# Designing a minibinder against precorrin-2 dehydrogenase

This site on bacterial precorrin-2 dehydrogenase poses a problem of mixed chemistry. Nonpolar side chains lie among acids and lysines, on a helix and its neighbouring loops, so a binder has to cover the greasy patches without leaving charges buried and unpaired. Every structure and every effect on binding described here is computed, not measured in an experiment.

Target sequence: MAYFPAFLKLDNKKILIVGGGYIAYEKLDHLLDFTKDISVIALDLSDDMAKGIKNNNLSFEQRAYKVGDIKEYAVVIVAVDDIPLQAEIFAESKQYNCLCNSVDSVDYCDFIFPSYVKKDDLTIAISTSGASPAMAKHLRIYLQNLIPTGISEFLKEMKDLRRTLPKGKERMKMLDKKAEDYIKSWSNR

Starting design, a 67-residue minibinder: MRFDFGKDENFEDFIAFRELREAYYEARGYNGERSSSEEELQEFLRDNGLEDQLPAYYAFLERIRRR

Computed backbone of the complex, before any changes:
């Protein structure tokens, strides 16, 4: 099993979450760092999921999943503990242009949710391909603590310099040096 | 009604089977998240004469999973 690291562009893409329990909320909470174009279909909602839907003004239908519901969605998250349904939605996703993730069921996933650090324009995704979720967790914590609180301002400065300075090798070398020096300031090791 | 899951390259029989099962469950008030319960599935298969096709249906799902 091989996962290629890619960042998915979610602009104008619709996401469907099937299920309303704690695991559905966990996925919603992560996705909300990147998009609010998320719809939910569930029979029941946990308190956290209900609050998440309401506070973010998300589309919600209180009913069971029906064949065809993933039409027009670029991504489906199957967050119900119903293996036959996971298998059926995964198979259905191959009929439509829809990426499928079934929680806790690697056999019914086109992609995984990585551990990640997100600070404005900086995103670092971490995966051990299932070998060690504990290592992925602690690497995330380590990087969160390593990355200075000023990273957002530094990235804005770098972007502005790239936009306003004359294009060429001199700019390339200067920006490369500034980035190298900045990162060296994070740690002496 | 009979299905040919072995030659279902465009998913027509897969979708039709699921639509039939969903309509059957809806008419009986079965919970959607429990639509895959063994008792409800076996009842659906018996009432529609489809018991002998279940192995081919599962073989289709496994074939798609391995793609």

The binder starts with helix 1 lying against target K66, V67 and the helical stretch from E88 to Q95. Helix 3 meets the same stretch and reaches target D107 and Y108, while a binder loop approaches target L43. All mutations are in the binder, and each mutant is built on, and compared with, the best design so far.

## E19K/E33L/I64M

Binder E19 grazes target V67, E33 in the loop rests on target L43, and I64 in helix 3 lies against target A91 and K94. The variant behaves as an improved binder in the prediction, and all three mutations are carried forward.

K19 sits more fully against V67, L33 brushes target Y65 and L85, and M64 keeps only A91. Removing two acids may suit this acid-rich site, but no single mutation can take the credit.

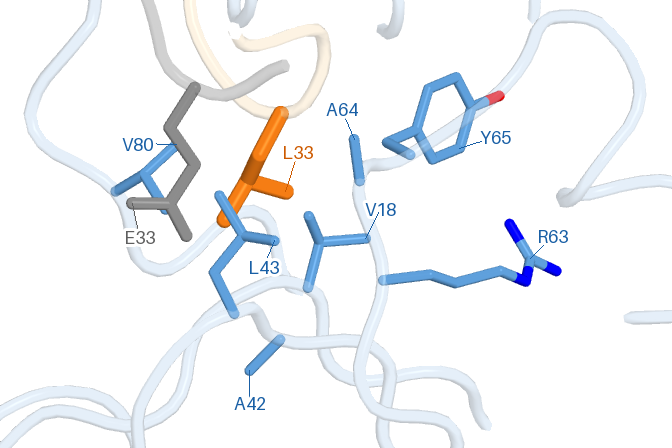
E33L near target L43, A64 and Y65, with the old side chain in gray, the new one in orange and target residues in blue. In every panel, a dashed line is a polar contact in that particular model; the discussion ignores those that don't recur across predictions.

## R18K/E26R/L61F

Binder R18 lies against target V67 and forms salt bridges with E88 and E92. Binder E26 just reaches target K66, and L61 contacts target A87 and E88. The model suggests that this mutant leaves affinity far lower than before.

No reliable bound structure emerges. Lysine may be unable to span both acids as arginine does, though the charge reversal or the bulkier phenylalanine could also be responsible.

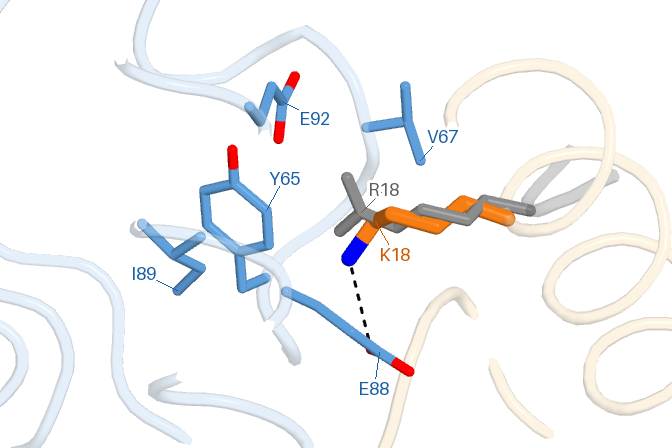
R18K with target V67, E88 and E92.

## F14M/L33K/R65Y

Binder F14 covers target E88, A91 and E92, and L33 lightly touches target Y65 and L85. Binder R65 rests on target Y108 and forms a salt bridge with D107. For F14M/L33K/R65Y, the prediction is a much worse binder.

M14 only skims A91 and E92, and K33 skims target L43. The new tyrosine meets target F90, D107 and Y108 but cannot form the salt bridge. Thinner packing and the lost charge pair are both plausible costs.

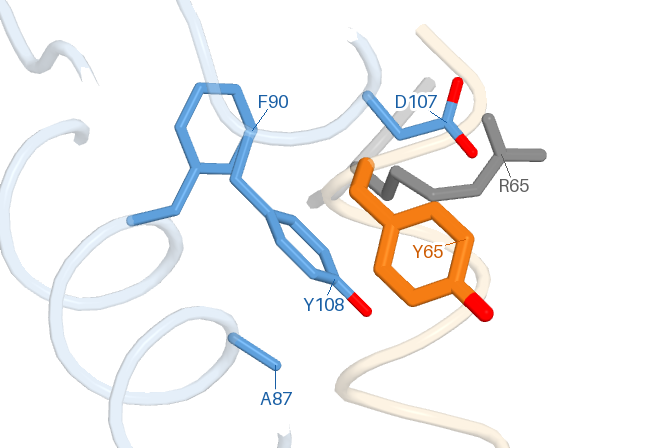
R65Y with target F90, D107 and Y108.

## R34M

Binder R34, in the loop, makes only glancing contact with target D82 and L85. The takeaway for R34M is that predicted binding deteriorates.

M34 nestles against target L43, A64, Y65 and L85, and binder M64 gains target K94. These added contacts do not explain the decline; the position may prefer a polar side chain.

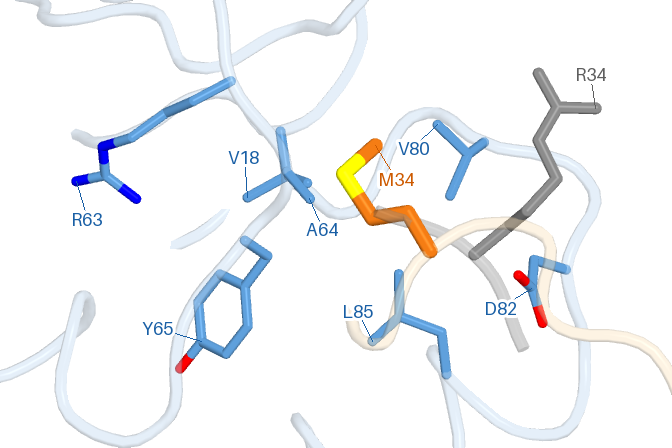
R34M with target A64, Y65, D82 and L85.

## F11Q/G32M/L33M

Binder F11 lies across target K94 and Q95. In the loop, G32 grazes target A64, and L33 grazes target Y65 and L85. The variant is modelled as a compromised binder.

Q11 keeps only Q95. M32 brushes target D82, L85 and E88, while M33 reaches target V18, A64, Y65 and L85. Losing the aromatic ring or the flexible glycine may outweigh the extra loop packing.

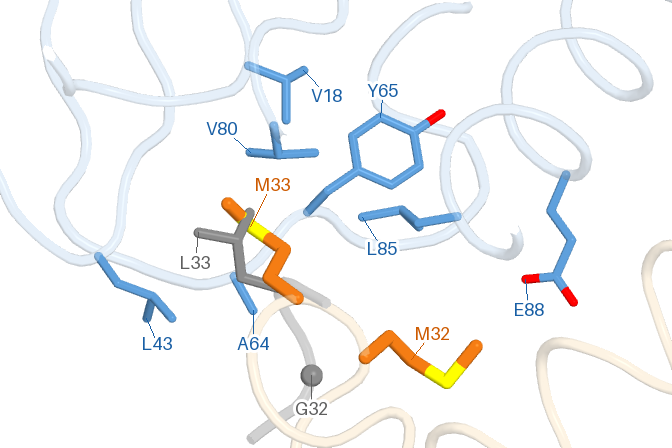
L33M and G32M with target V18, A64, Y65, L85 and E88.

## F14Y/L33E/M64L

Binder F14 contacts target E88, A91 and E92, L33 sits loosely by target Y65 and L85, and M64 rests on target A91. The model suggests that affinity stays about where it was, and the mutations are not kept.

Y14 touches target V67 and hydrogen-bonds to E92 and the E88 backbone. E33 returns to target L43 but comes close to another acid, target D44, while L64 keeps A91. Nearby, binder F11 trades target K94 for E92 and Y96. The new hydrogen bonds and the charge repulsion may cancel out.

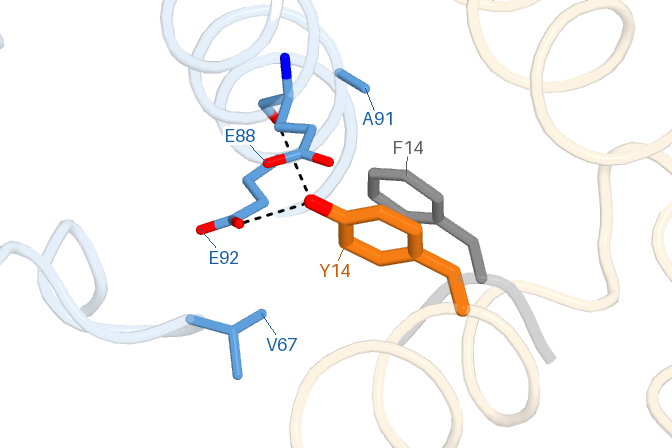
F14Y with target V67, E88, A91 and E92.

## F11R

The ring of binder F11, in helix 1, rests on target K94 and Q95. F11R: a far worse binder, by prediction.

The mutant has no dependable modelled complex. The ring probably covers the nonpolar stems of those side chains, whereas arginine brings a positive charge close to K94. This fits the decline of the mutant containing F11Q.

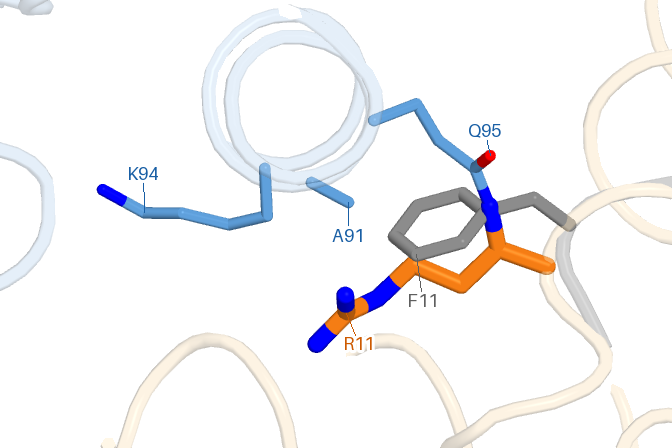
F11R with target A91, K94 and Q95.

## L33V

Binder L33 has only a light hold on target Y65 and L85. The takeaway for L33V is that computed binding holds roughly steady, so leucine stays.

V33 makes similarly faint contact, now with target L43. In this form of the loop, the size of the hydrophobic side chain seems to matter little.

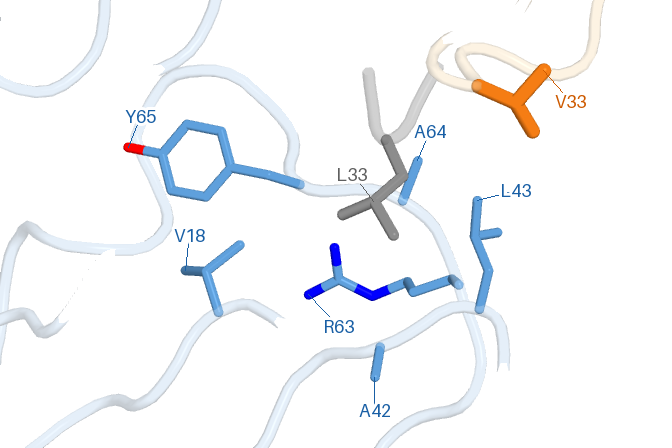
L33V with target L43, A64 and Y65.

## F14L/K19I/M64K

Binder F14 spans target E88, A91 and E92, K19 lies along target V67, and M64 sits on target A91. This variant is predicted to be a severely compromised binder.

The model cannot place it on the target with confidence. Leucine may cover the helix less well than an aromatic ring, and K64 would put a charge near target K94, but the effects cannot be separated.

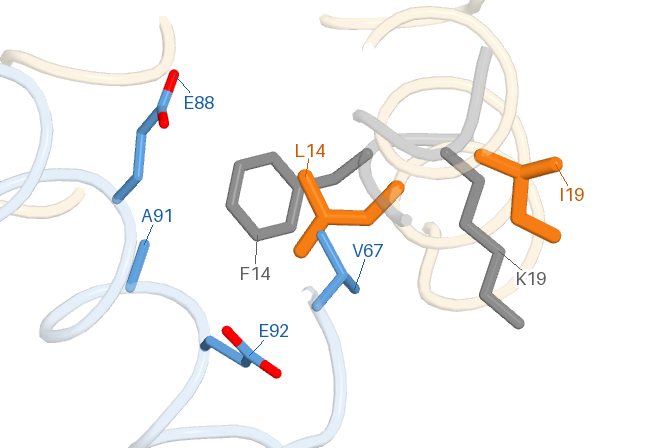
F14L and K19I, laid onto the earlier design's pose, with target V67, E88, A91 and E92.

## R34L

Binder R34 lies at the fringe of target D82 and L85. The model suggests that R34L leaves affinity lower than before.

L34 settles against target L85 and E88, and binder I15 loses target V67. As with methionine, a hydrophobic side chain seems a poor match for this position, where acids lie close by.

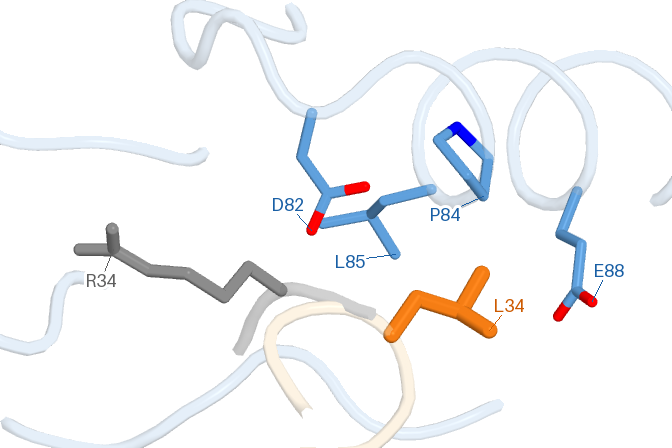
R34L with target D82, L85 and E88.

## I15N

Binder I15, in helix 1, makes a nonpolar contact with target V67. I15N gives a better predicted binder and becomes the best design so far.

N15 hydrogen-bonds to target Q95. Binder M64 gains target K94, while F14 loses target E88. A small amide probably suits this boundary between nonpolar and polar surface, since it can engage a partner that isoleucine cannot.

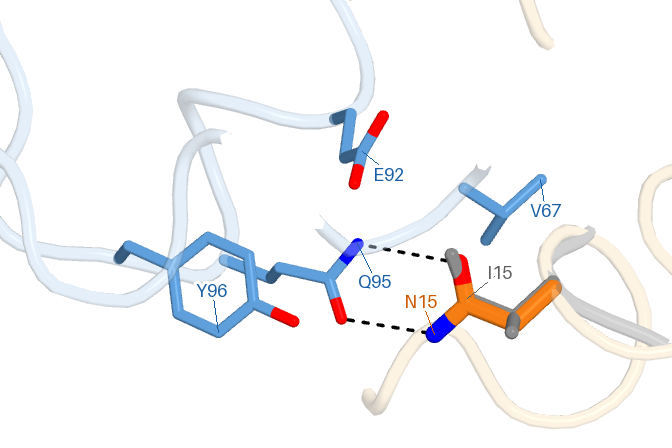
I15N with target V67, E92, Q95 and Y96.

## R34N

In the design carrying N15, binder R34 rests against target L43. The takeaway for R34N is that predicted binding improves, and the mutation is carried forward.

N34 touches target L43 and A64 and hydrogen-bonds to the backbone of target Y65. Its neighbour L33 now lies against target Y65 and K66. The short polar side chain appears to pin the loop where leucine can also contribute.

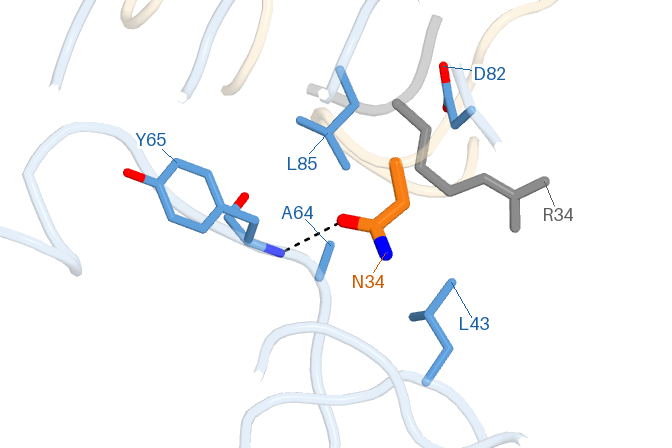
R34N with target L43, A64 and Y65.

## N34H

Binder N34 contacts target L43 and A64 and hydrogen-bonds to the target's Y65 backbone. Variant N34H behaves as a compromised binder in the model.

H34 keeps that bond and adds packing against target Y65 and L85, but binder L33 loses target Y65 and K66. The hydrogen bond alone is apparently not enough, and the larger ring may shift the loop.

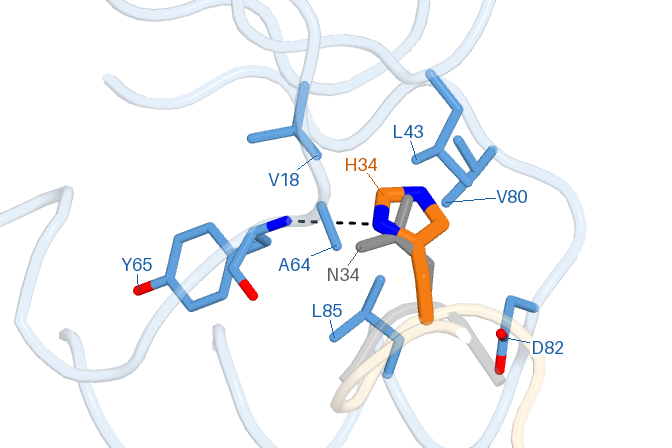
N34H with target L43, A64, Y65 and L85.

## E22L

Binder E22, in helix 1, lies against target K66 and hydrogen-bonds to the backbone of V67. The model suggests that E22L leaves affinity far lower than before.

L22 still touches K66 but cannot make the hydrogen bond, and binder L33 again loses target Y65 and K66. The carboxylate probably anchors this part of the interface, perhaps helped by the lysine's positive charge.

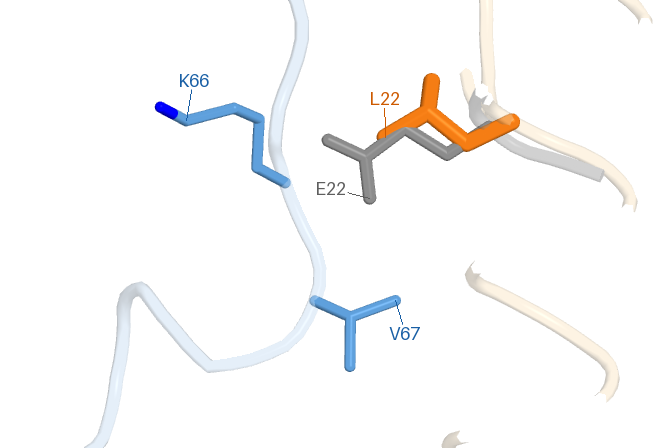
E22L with target K66 and V67.

## G32L

Binder G32, in the loop, only just meets target A64. For G32L, the calculation gives a much worse binder.

L32 reaches target L85, and the loop's contacts rearrange. Binder N31 gains target A64, L33 trades target Y65 and K66 for L43, and N34 loses L43. Glycine may permit a backbone shape that larger residues disfavor, consistent with the mutant containing G32M.

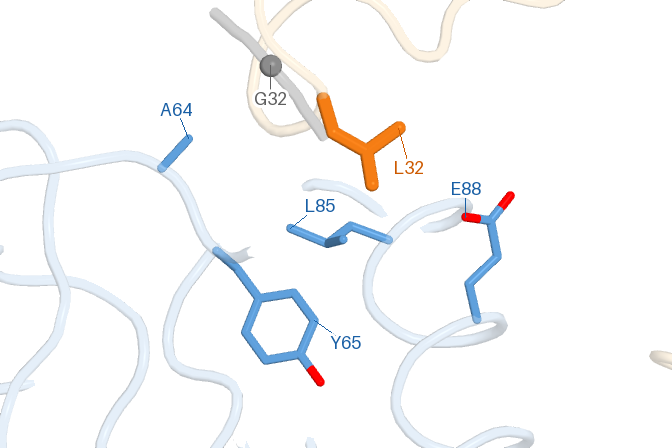
G32L with target A64, Y65, L85 and E88.

## N34L

Binder N34 sits against target L43 and A64, with its hydrogen bond to the target's Y65 backbone. The takeaway for N34L is that predicted binding deteriorates.

L34 contacts target L43, A64, V80 and L85, but the hydrogen bond disappears. Binder L33 loses target Y65 and K66, and Y57 loses its packing on target E88. Leucine is close to asparagine in size, which suggests that polarity matters here too.

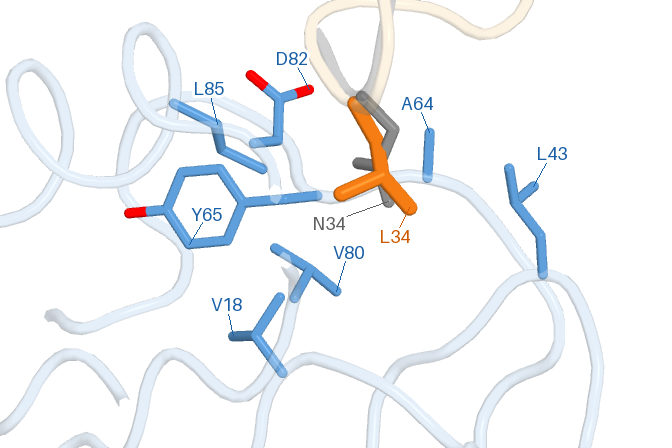
N34L with target L43, A64, V80 and L85.

## The resulting design

The best design overall carries I15N/E19K/E33L/R34N/I64M. It is predicted to bind far better than the starting design, and its interface is modelled with confidence.

Final sequence: MRFDFGKDENFEDFNAFRKLREAYYEARGYNGLNSSSEEELQEFLRDNGLEDQLPAYYAFLERMRRR

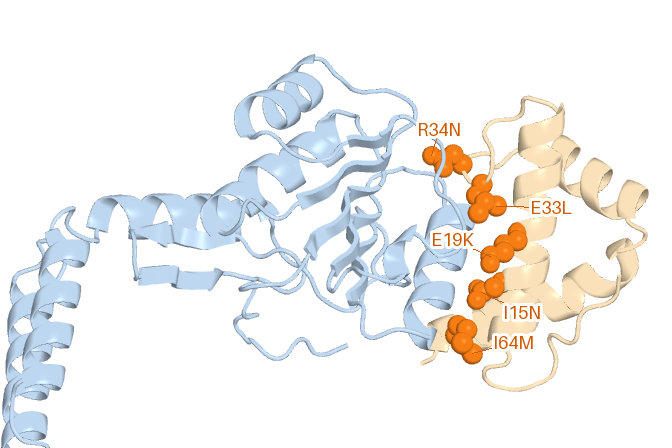
The whole final complex, with the target in pale blue, the binder in pale orange and side chains that differ from the start as orange spheres.

## What this target wants from a binder

The predictions favor a helix 1 that combines aromatic cover with well-placed polar groups. Single mutations support phenylalanine at binder position 11, over target K94 and Q95; asparagine at 15, bonded to target Q95; and glutamate at 22, bonded to the target's V67 backbone. An aromatic ring also seems preferred at 14, though that evidence comes from combined mutations.

In the final model, binder R18, R21 and Y57 surround target E88 with salt bridges and a hydrogen bond, and R18 also pairs with target E92. Binder K19 rests on target V67, L61 and M64 lie against the target helix, and R65 pairs with target D107. None of these positions is tested alone.

In the binder loop, the predictions favor glycine at 32 and a small polar asparagine at 34, which bonds to the target's Y65 backbone and lets L33 settle against target Y65, K66 and V67. They disfavor arginine at 11, leucine at 22 or 32, and histidine or hydrophobic side chains at 34. Extra nonpolar contact in this loop repeatedly accompanies weaker predicted binding, so it is a poor goal on its own.